# Side-chain swaps in a minibinder against a Bacillales cytoplasmic protein

The target was a cytoplasmic protein from Bacillales.

Target sequence: MHIKFSCTGGLANLHLTFQTDTTDLPEEQAKELINLIQQSNLFHLKPSEVKGAAIQGADAFSYELGITDDEKNVSFSVNDLTAPKDMLPVLDYLRNLAIKEKMEK

Starting minibinder: SPTIPKKELKKLMDEIEEYLDELEKYKEKLEKEPSEEVRKEMLKVWNKAYEVLKKIVKYQGQVPEREIYRVSFKHYDLRRALN

Predicted starting complex, target first:
């Protein structure tokens, strides 16, 4: 399962990106992430449930999430107001991974 | 970019940490028992933390990048808990 993630904005104008294949992650980490993605039901979300709202305010964050599984490919562009609540655990997990990767330099 | 003395930057970083710790305590209180008075107090502290964060961001070139990301997201996530 291939994952592309980005988070942009906030007061500091942060730009955080993360791209991985779950086969490249430690086994327990991959399992946890796949479980969160399955629980979020991302592959079955309707357009009305996921709206790409305009980014607003100096401290607002925007998210882009792309997930490719063997037969499916989904992409989302959301912010704090438009993200489905069940997507938030996935975004939070990926954001933490992206922070860790950025800080290993 | 602007700079300040290390002592003053440390004071700002200590101040944001104290506010973030206080906010976590309010969040724990709200999880145990909803209270509009506690929510209002938490929002006041959140706004104070926001003003400190604005100062830190002005000097972000002097702060380790990990720390800017950490305090920015923690402050942000605490605002979401108020909703």

All structures and effects on binding were computed, and none was measured.

1. The first step combined Val57→Arg, Tyr76→Lys and Arg80→Leu. In the starting binder, Val57 on helix 2 rested against target Leu11 and Ala12. On helix 3, Tyr76 touched target Phe61 and hydrogen-bonded to Asp80, while Arg80 formed a salt bridge with target Asp92. The resulting binder was predicted to be looser than the start. It could not be placed reliably on the target, perhaps because nonpolar and charged pairings were disturbed together.

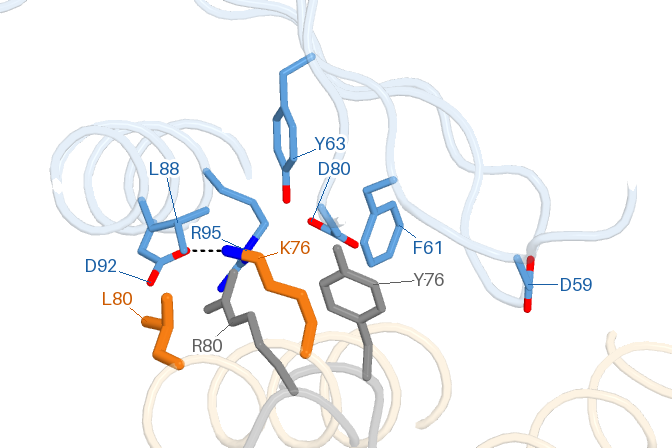
Tyr76→Lys and Arg80→Leu near target Phe61, Asp80 and Asp92, with old side chains gray, new ones orange and target residues blue. Here and below, any dashes link polar atoms that lie close in one sampled model; the discussion ignores those that don't recur across predictions.

2. Lys29→Arg altered a helix 1 residue that had no lasting contact with the target. The variant behaved in the model as a binder equivalent to the start and was not kept. Arginine also stayed clear of the target, which probably explains the result.

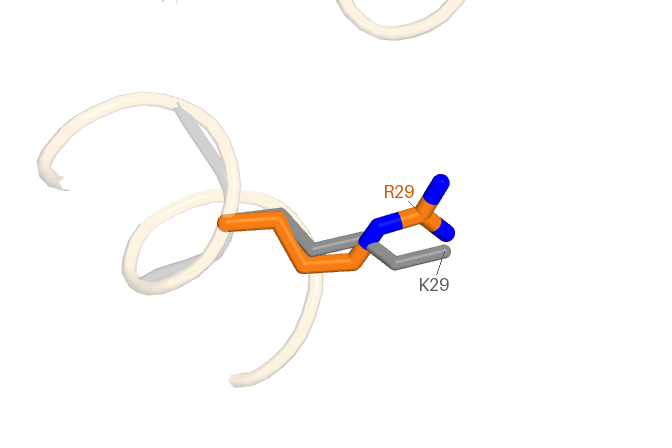
Lys29→Arg, with the old binder overlaid on the new pose and no target residue near enough to draw.

3. Phe73→Tyr added a hydroxyl to a helix 3 ring seated among target Cys7, Leu14, Leu16, Phe61, Arg95 and Ile99. For this variant, the predicted strength of binding shrank. No dependable bound arrangement emerged; the largely nonpolar pocket may have offered the hydroxyl no partner to replace water.

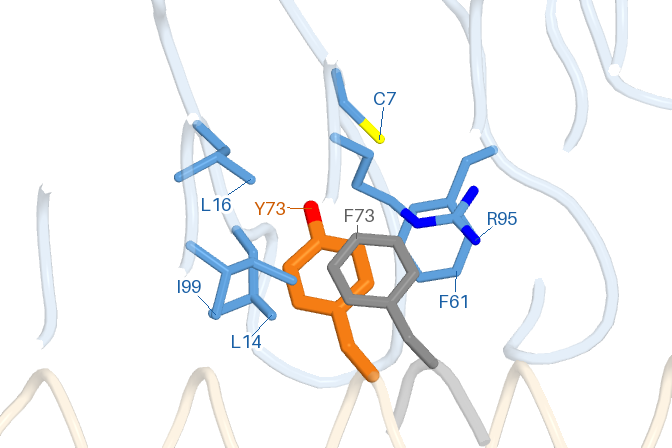
Phe73→Tyr among target Cys7, Leu14, Leu16, Phe61, Arg95 and Ile99.

4. It was Phe73→Glu, in the same pocket, that was evaluated next, and the resulting binder was predicted to be looser than the start. Its position on the target was uncertain. The likely costs were the loss of the ring's packing and the placing of a charge among hydrophobic side chains.

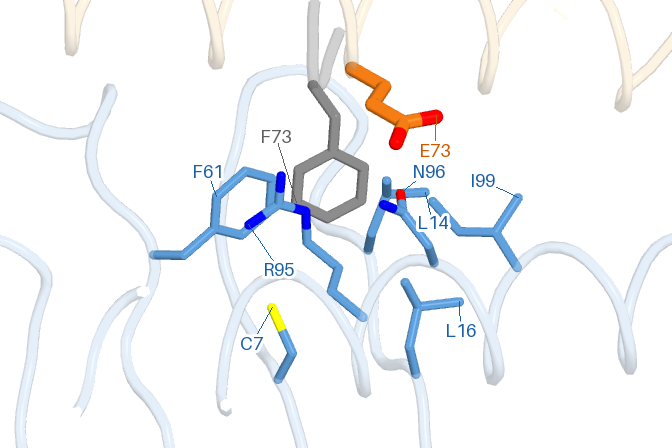
Phe73→Glu with target Leu14, Leu16, Phe61, Arg95 and Ile99.

5. Lys54→Ala, Glu65→Gln and Arg66→Val were made together. Lys54 on helix 2 had touched target Leu11; on helix 3, Glu65 had formed a salt bridge with target Lys102 and Arg66 had lain against target Met103. The variant behaved in the model much like the start and was set aside. Ala54 and Gln65 only grazed their partners, whereas Val66 met both Lys102 and Met103, so losses and gains may have cancelled.

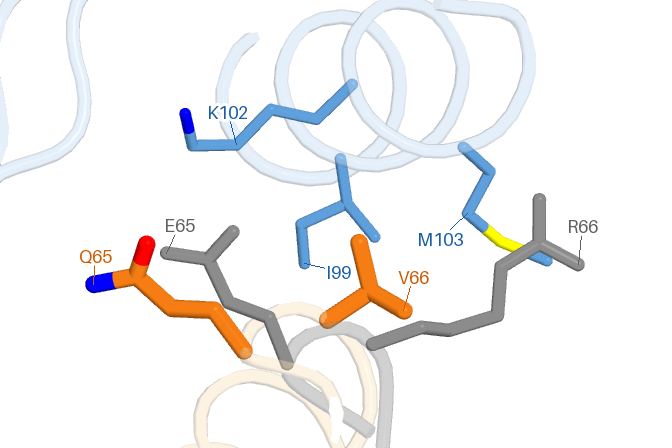
Arg66→Val and Glu65→Gln beside target Ile99, Lys102 and Met103.

6. Arg66→Asn put a short, neutral amide where arginine had touched target Met103. The computed strength of binding persisted, and the start remained the best design so far. Asn66 still reached Met103 and binder Tyr69 gained contact with target Ile99, apparently too small a change to matter.

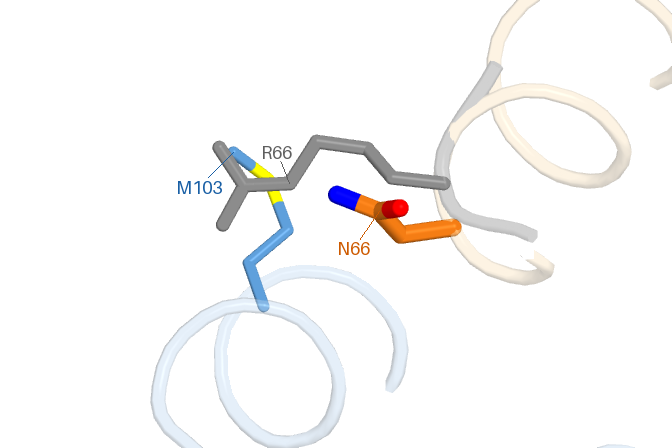
Arg66→Asn next to target Met103.

7. Tyr50→Arg replaced a helix 2 ring that lay against target Leu11 and Asp59. The resulting binder was predicted to be tighter than the start and became the best design so far. Arg50 preserved both contacts and added a salt bridge to Asp59. Its long aliphatic stem probably stood in for the ring while its positive tip complemented the acidic loop residue.

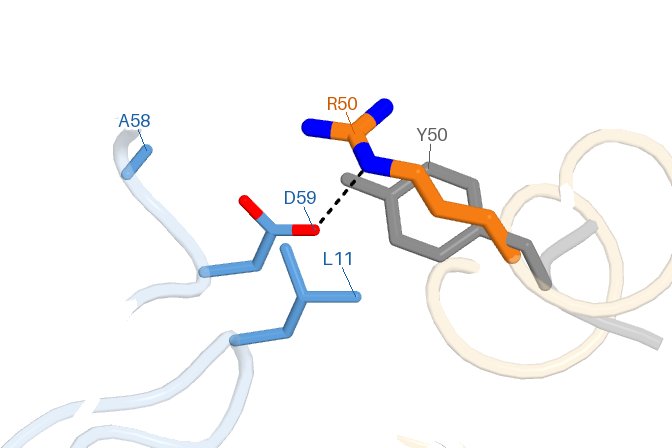
Tyr50→Arg beside target Leu11, Ala58 and Asp59.

8. Lys10→Gln, made on the Arg50 design, removed a charge from a helix 1 site away from the interface. The variant behaved as an equivalent binder in the prediction and was not retained. Gln10 likewise found no partner, suggesting that this charge mattered little to the target.

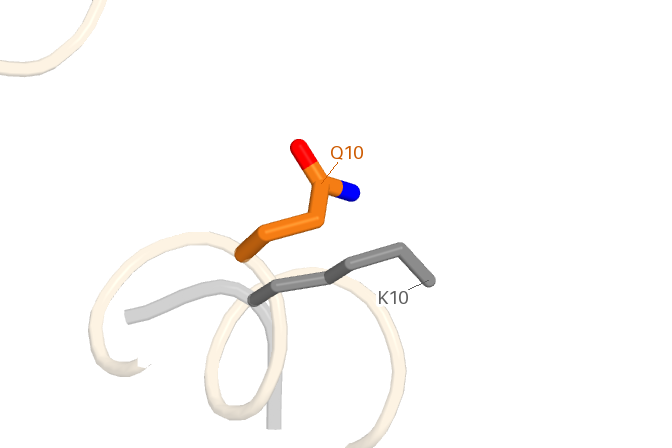
Lys10→Gln, with no target residue close enough to show.

9. Phe73→Asp exchanged the ring lodged against target Cys7, Leu14, Leu16, Phe61, Arg95 and Ile99 for a short acid. For this variant, the predicted strength of binding fell. Asp73 formed a salt bridge with Arg95 and touched Ile99, but lost the rest of the pocket. Among other shifts, binder Arg66 hydrogen-bonded to the backbone of target Met103, and binder Arg70 and Tyr76 reached Met103 and Arg95, respectively. These additions seemingly could not replace the buried ring.

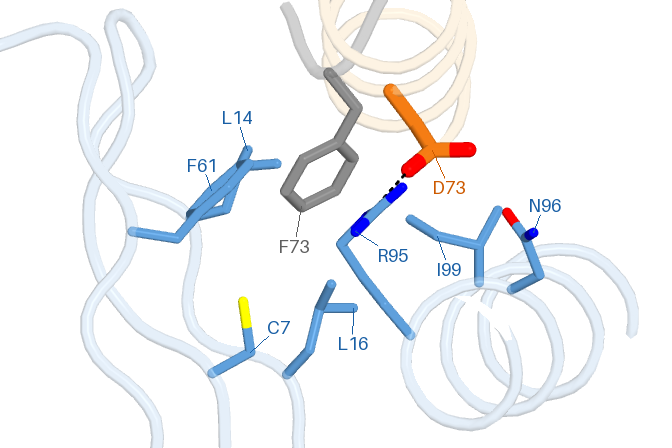
Phe73→Asp with target Leu14, Leu16, Phe61, Arg95 and Ile99.

10. Lys54→Val, Arg66→Trp and Phe73→Tyr were evaluated together. Lys54 had only brushed target Leu11, Arg66 had touched target Met103, and Phe73 had filled the pocket. The resulting binder was predicted to be looser than the best design so far, and no trustworthy complex was obtained. Tyr73 was the likeliest cause, given step 3, although the other swaps may have contributed.

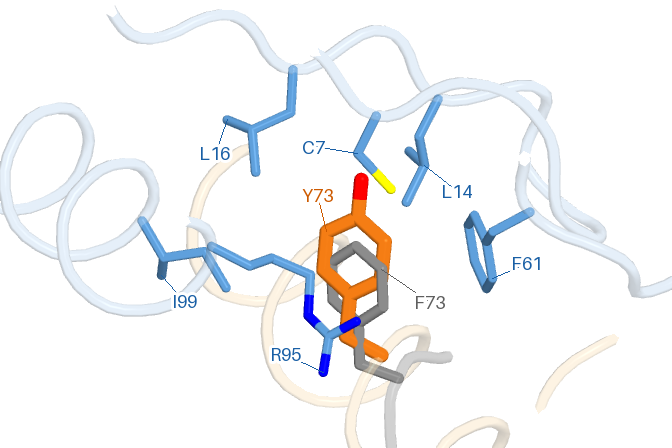
Phe73→Tyr surrounded by target Cys7, Leu14, Leu16, Phe61, Arg95 and Ile99.

11. Thr3→Ser removed a methyl group from a residue in the binder's N-terminal loop that had no regular target partner. The variant behaved in the model like the best design so far and was dropped. Ser3 made no stable contact either, so the interface was presumably unaffected.

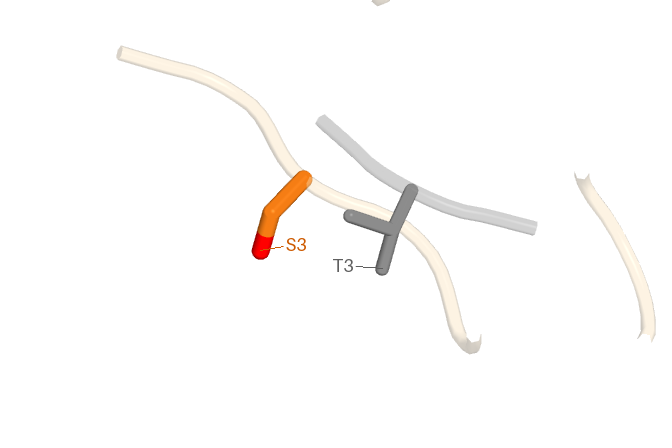
Thr3→Ser, with no target residue within drawing range.

12. Arg66→Met, Phe73→Trp and Tyr76→Val changed three sites on helix 3. Arg66 had touched target Met103, Phe73 had occupied the pocket, and Tyr76 had lain against target Asp59, Ala60 and Phe61 while hydrogen-bonding to Asp80. The predicted strength of binding held, and the swaps were not carried forward. Trp73 kept target Leu16, Phe61, Arg95 and Ile99 but lost Cys7 and Leu14. Val76 still touched Phe61 and Asp80, Met66 added Ile99, and binder Trp46 reached Asp59. The pocket may accept another largely nonpolar ring, though the accompanying swaps could have masked a cost.

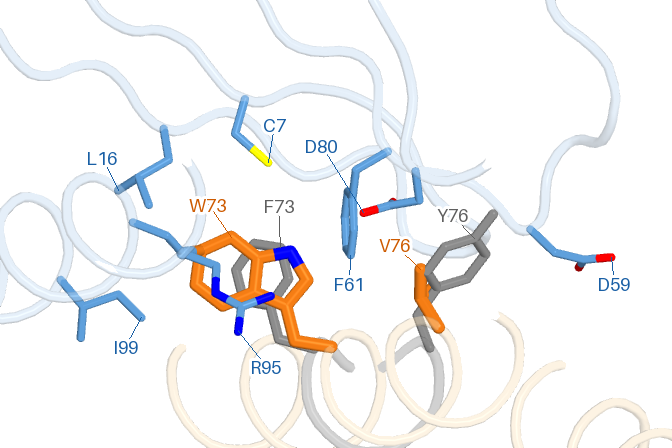
Phe73→Trp and Tyr76→Val near target Leu16, Phe61, Asp80, Arg95 and Ile99.

13. It was Arg66→Gln, at the contact with target Met103, that was evaluated next. The resulting binder was predicted to be far tighter than the best design so far, and Gln66 was carried forward with Arg50. Glutamine itself only skimmed Met103. Binder Tyr69 traded its hydrogen bond to the backbone of target His15 for one to Lys102, and binder Arg79 met target Leu81. Target Asp80, however, lost its hydrogen bond to binder Tyr76 and lay near the like charge of binder Asp77. These contacts do not readily explain so large a gain, nor does charge removal alone, since asparagine had made no clear difference.

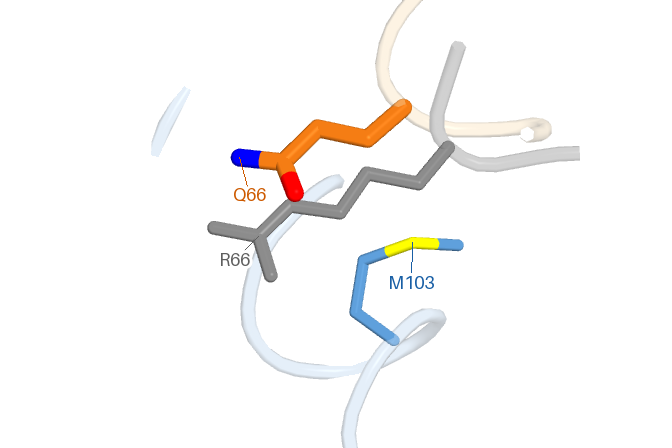
Arg66→Gln next to target Met103.

14. Glu8→Asp, Gly61→Pro and Tyr76→Ala came together. Binder Glu8 on helix 1 and Gly61 on helix 2 had no persistent target contacts. Tyr76 had by now lain against target Gly10, Asp59, Ala60 and Phe61 and hydrogen-bonded to the backbone of Ala58. The variant behaved as an improved binder in the model, and all three swaps were kept. Ala76 touched only Phe61, while Asp8 and Pro61 stayed off the target. A smaller residue at 76 may have eased the fit, or proline may have shaped the end of helix 2, but no swap was tested alone.

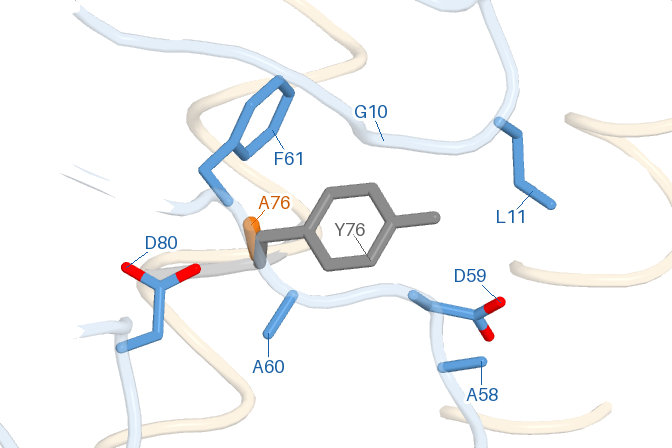
Tyr76→Ala near target Gly10, Ala58, Asp59, Ala60 and Phe61.

15. Val57→Leu, Phe73→Val and Asn83→Tyr followed. Val57 had touched target Leu11 and Ala12, Phe73 the whole pocket, and the C-terminal Asn83 target Leu81. For this variant, the predicted strength of binding declined. Leu57 kept the same partners and Tyr83 added target Asp80, but Val73 reached only Phe61 and Arg95, and binder Glu65 lost its salt bridge to target Lys102. An underfilled pocket was a plausible cause, although the swaps were not separated.

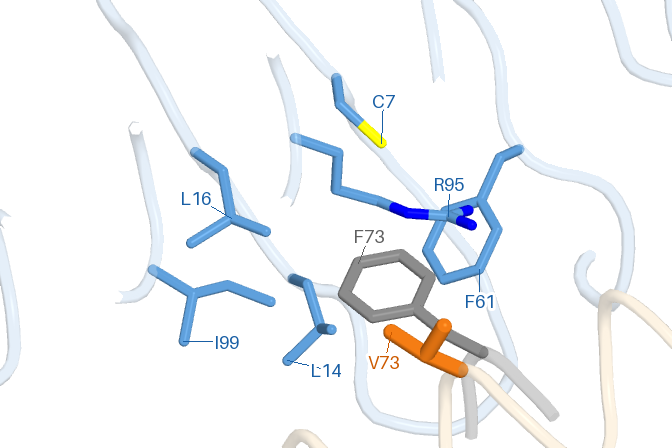
Phe73→Val among target Cys7, Leu14, Leu16, Phe61, Arg95 and Ile99.

16. Phe73→Glu was evaluated again, now on the design from step 14, where the ring held the same pocket contacts. The resulting binder was predicted to be far looser than the best design so far. Glu73 touched target Phe61 and formed a salt bridge with Arg95, but gave up Cys7, Leu14, Leu16 and Ile99. As with aspartate, a charge pair appeared to be a poor substitute for hydrophobic burial.

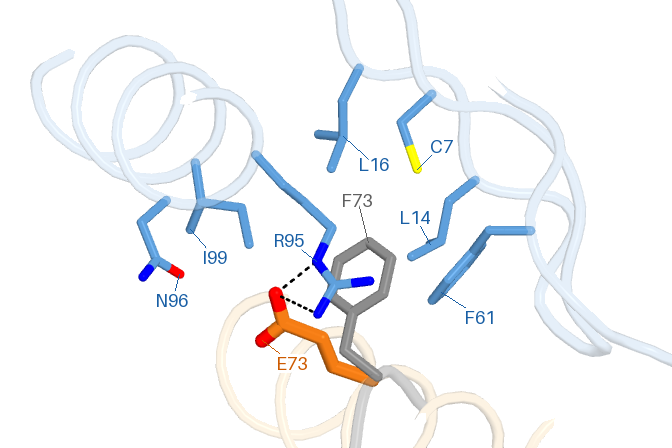
Phe73→Glu beside target Cys7, Leu14, Leu16, Phe61, Arg95 and Ile99.

The best design overall came from step 14 and was predicted to bind far more tightly than the start, with a confidently modelled interface. It carried Glu8→Asp, Tyr50→Arg, Gly61→Pro, Arg66→Gln and Tyr76→Ala.

Final sequence: SPTIPKKDLKKLMDEIEEYLDELEKYKEKLEKEPSEEVRKEMLKVWNKAREVLKKIVKYQPQVPEQEIYRVSFKHADLRRALN

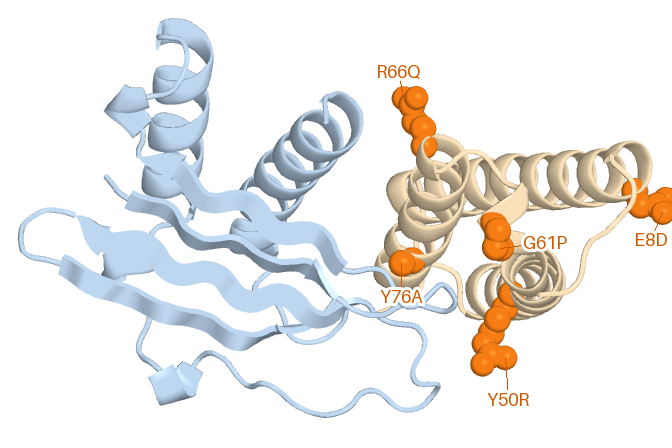
The final complex, with the target pale blue, the binder pale orange and side chains that differ from the start as orange spheres.

The predictions favored an interface carried by binder helices 2 and 3 and centred on Phe73, in the pocket formed by target Cys7, Leu14, Leu16, Phe61, Arg95 and Ile99. Every variant with an acid, tyrosine or valine there fared worse; tryptophan was tolerated in one combination. Alongside it, binder Tyr69 covered target Leu14, Leu16, Ile99 and Met103, while the nonpolar Leu53 and Val57 met the target loop around Leu11.

Around this core, the predictions favored complementary charge, most clearly binder Arg50 against target Asp59. Binder Glu65 also paired with target Lys102, Asp77 with target Arg95, and Arg80 with target Asp80 and Asp92, though none of these was tested singly. Glutamine was preferred at binder position 66, and alanine sufficed at 76 in the company of two other swaps. Mild changes at positions 3, 10 and 29, away from the target, offered no predicted benefit. Above all, the predictions argued against trading the pocket's nonpolar ring for a salt bridge.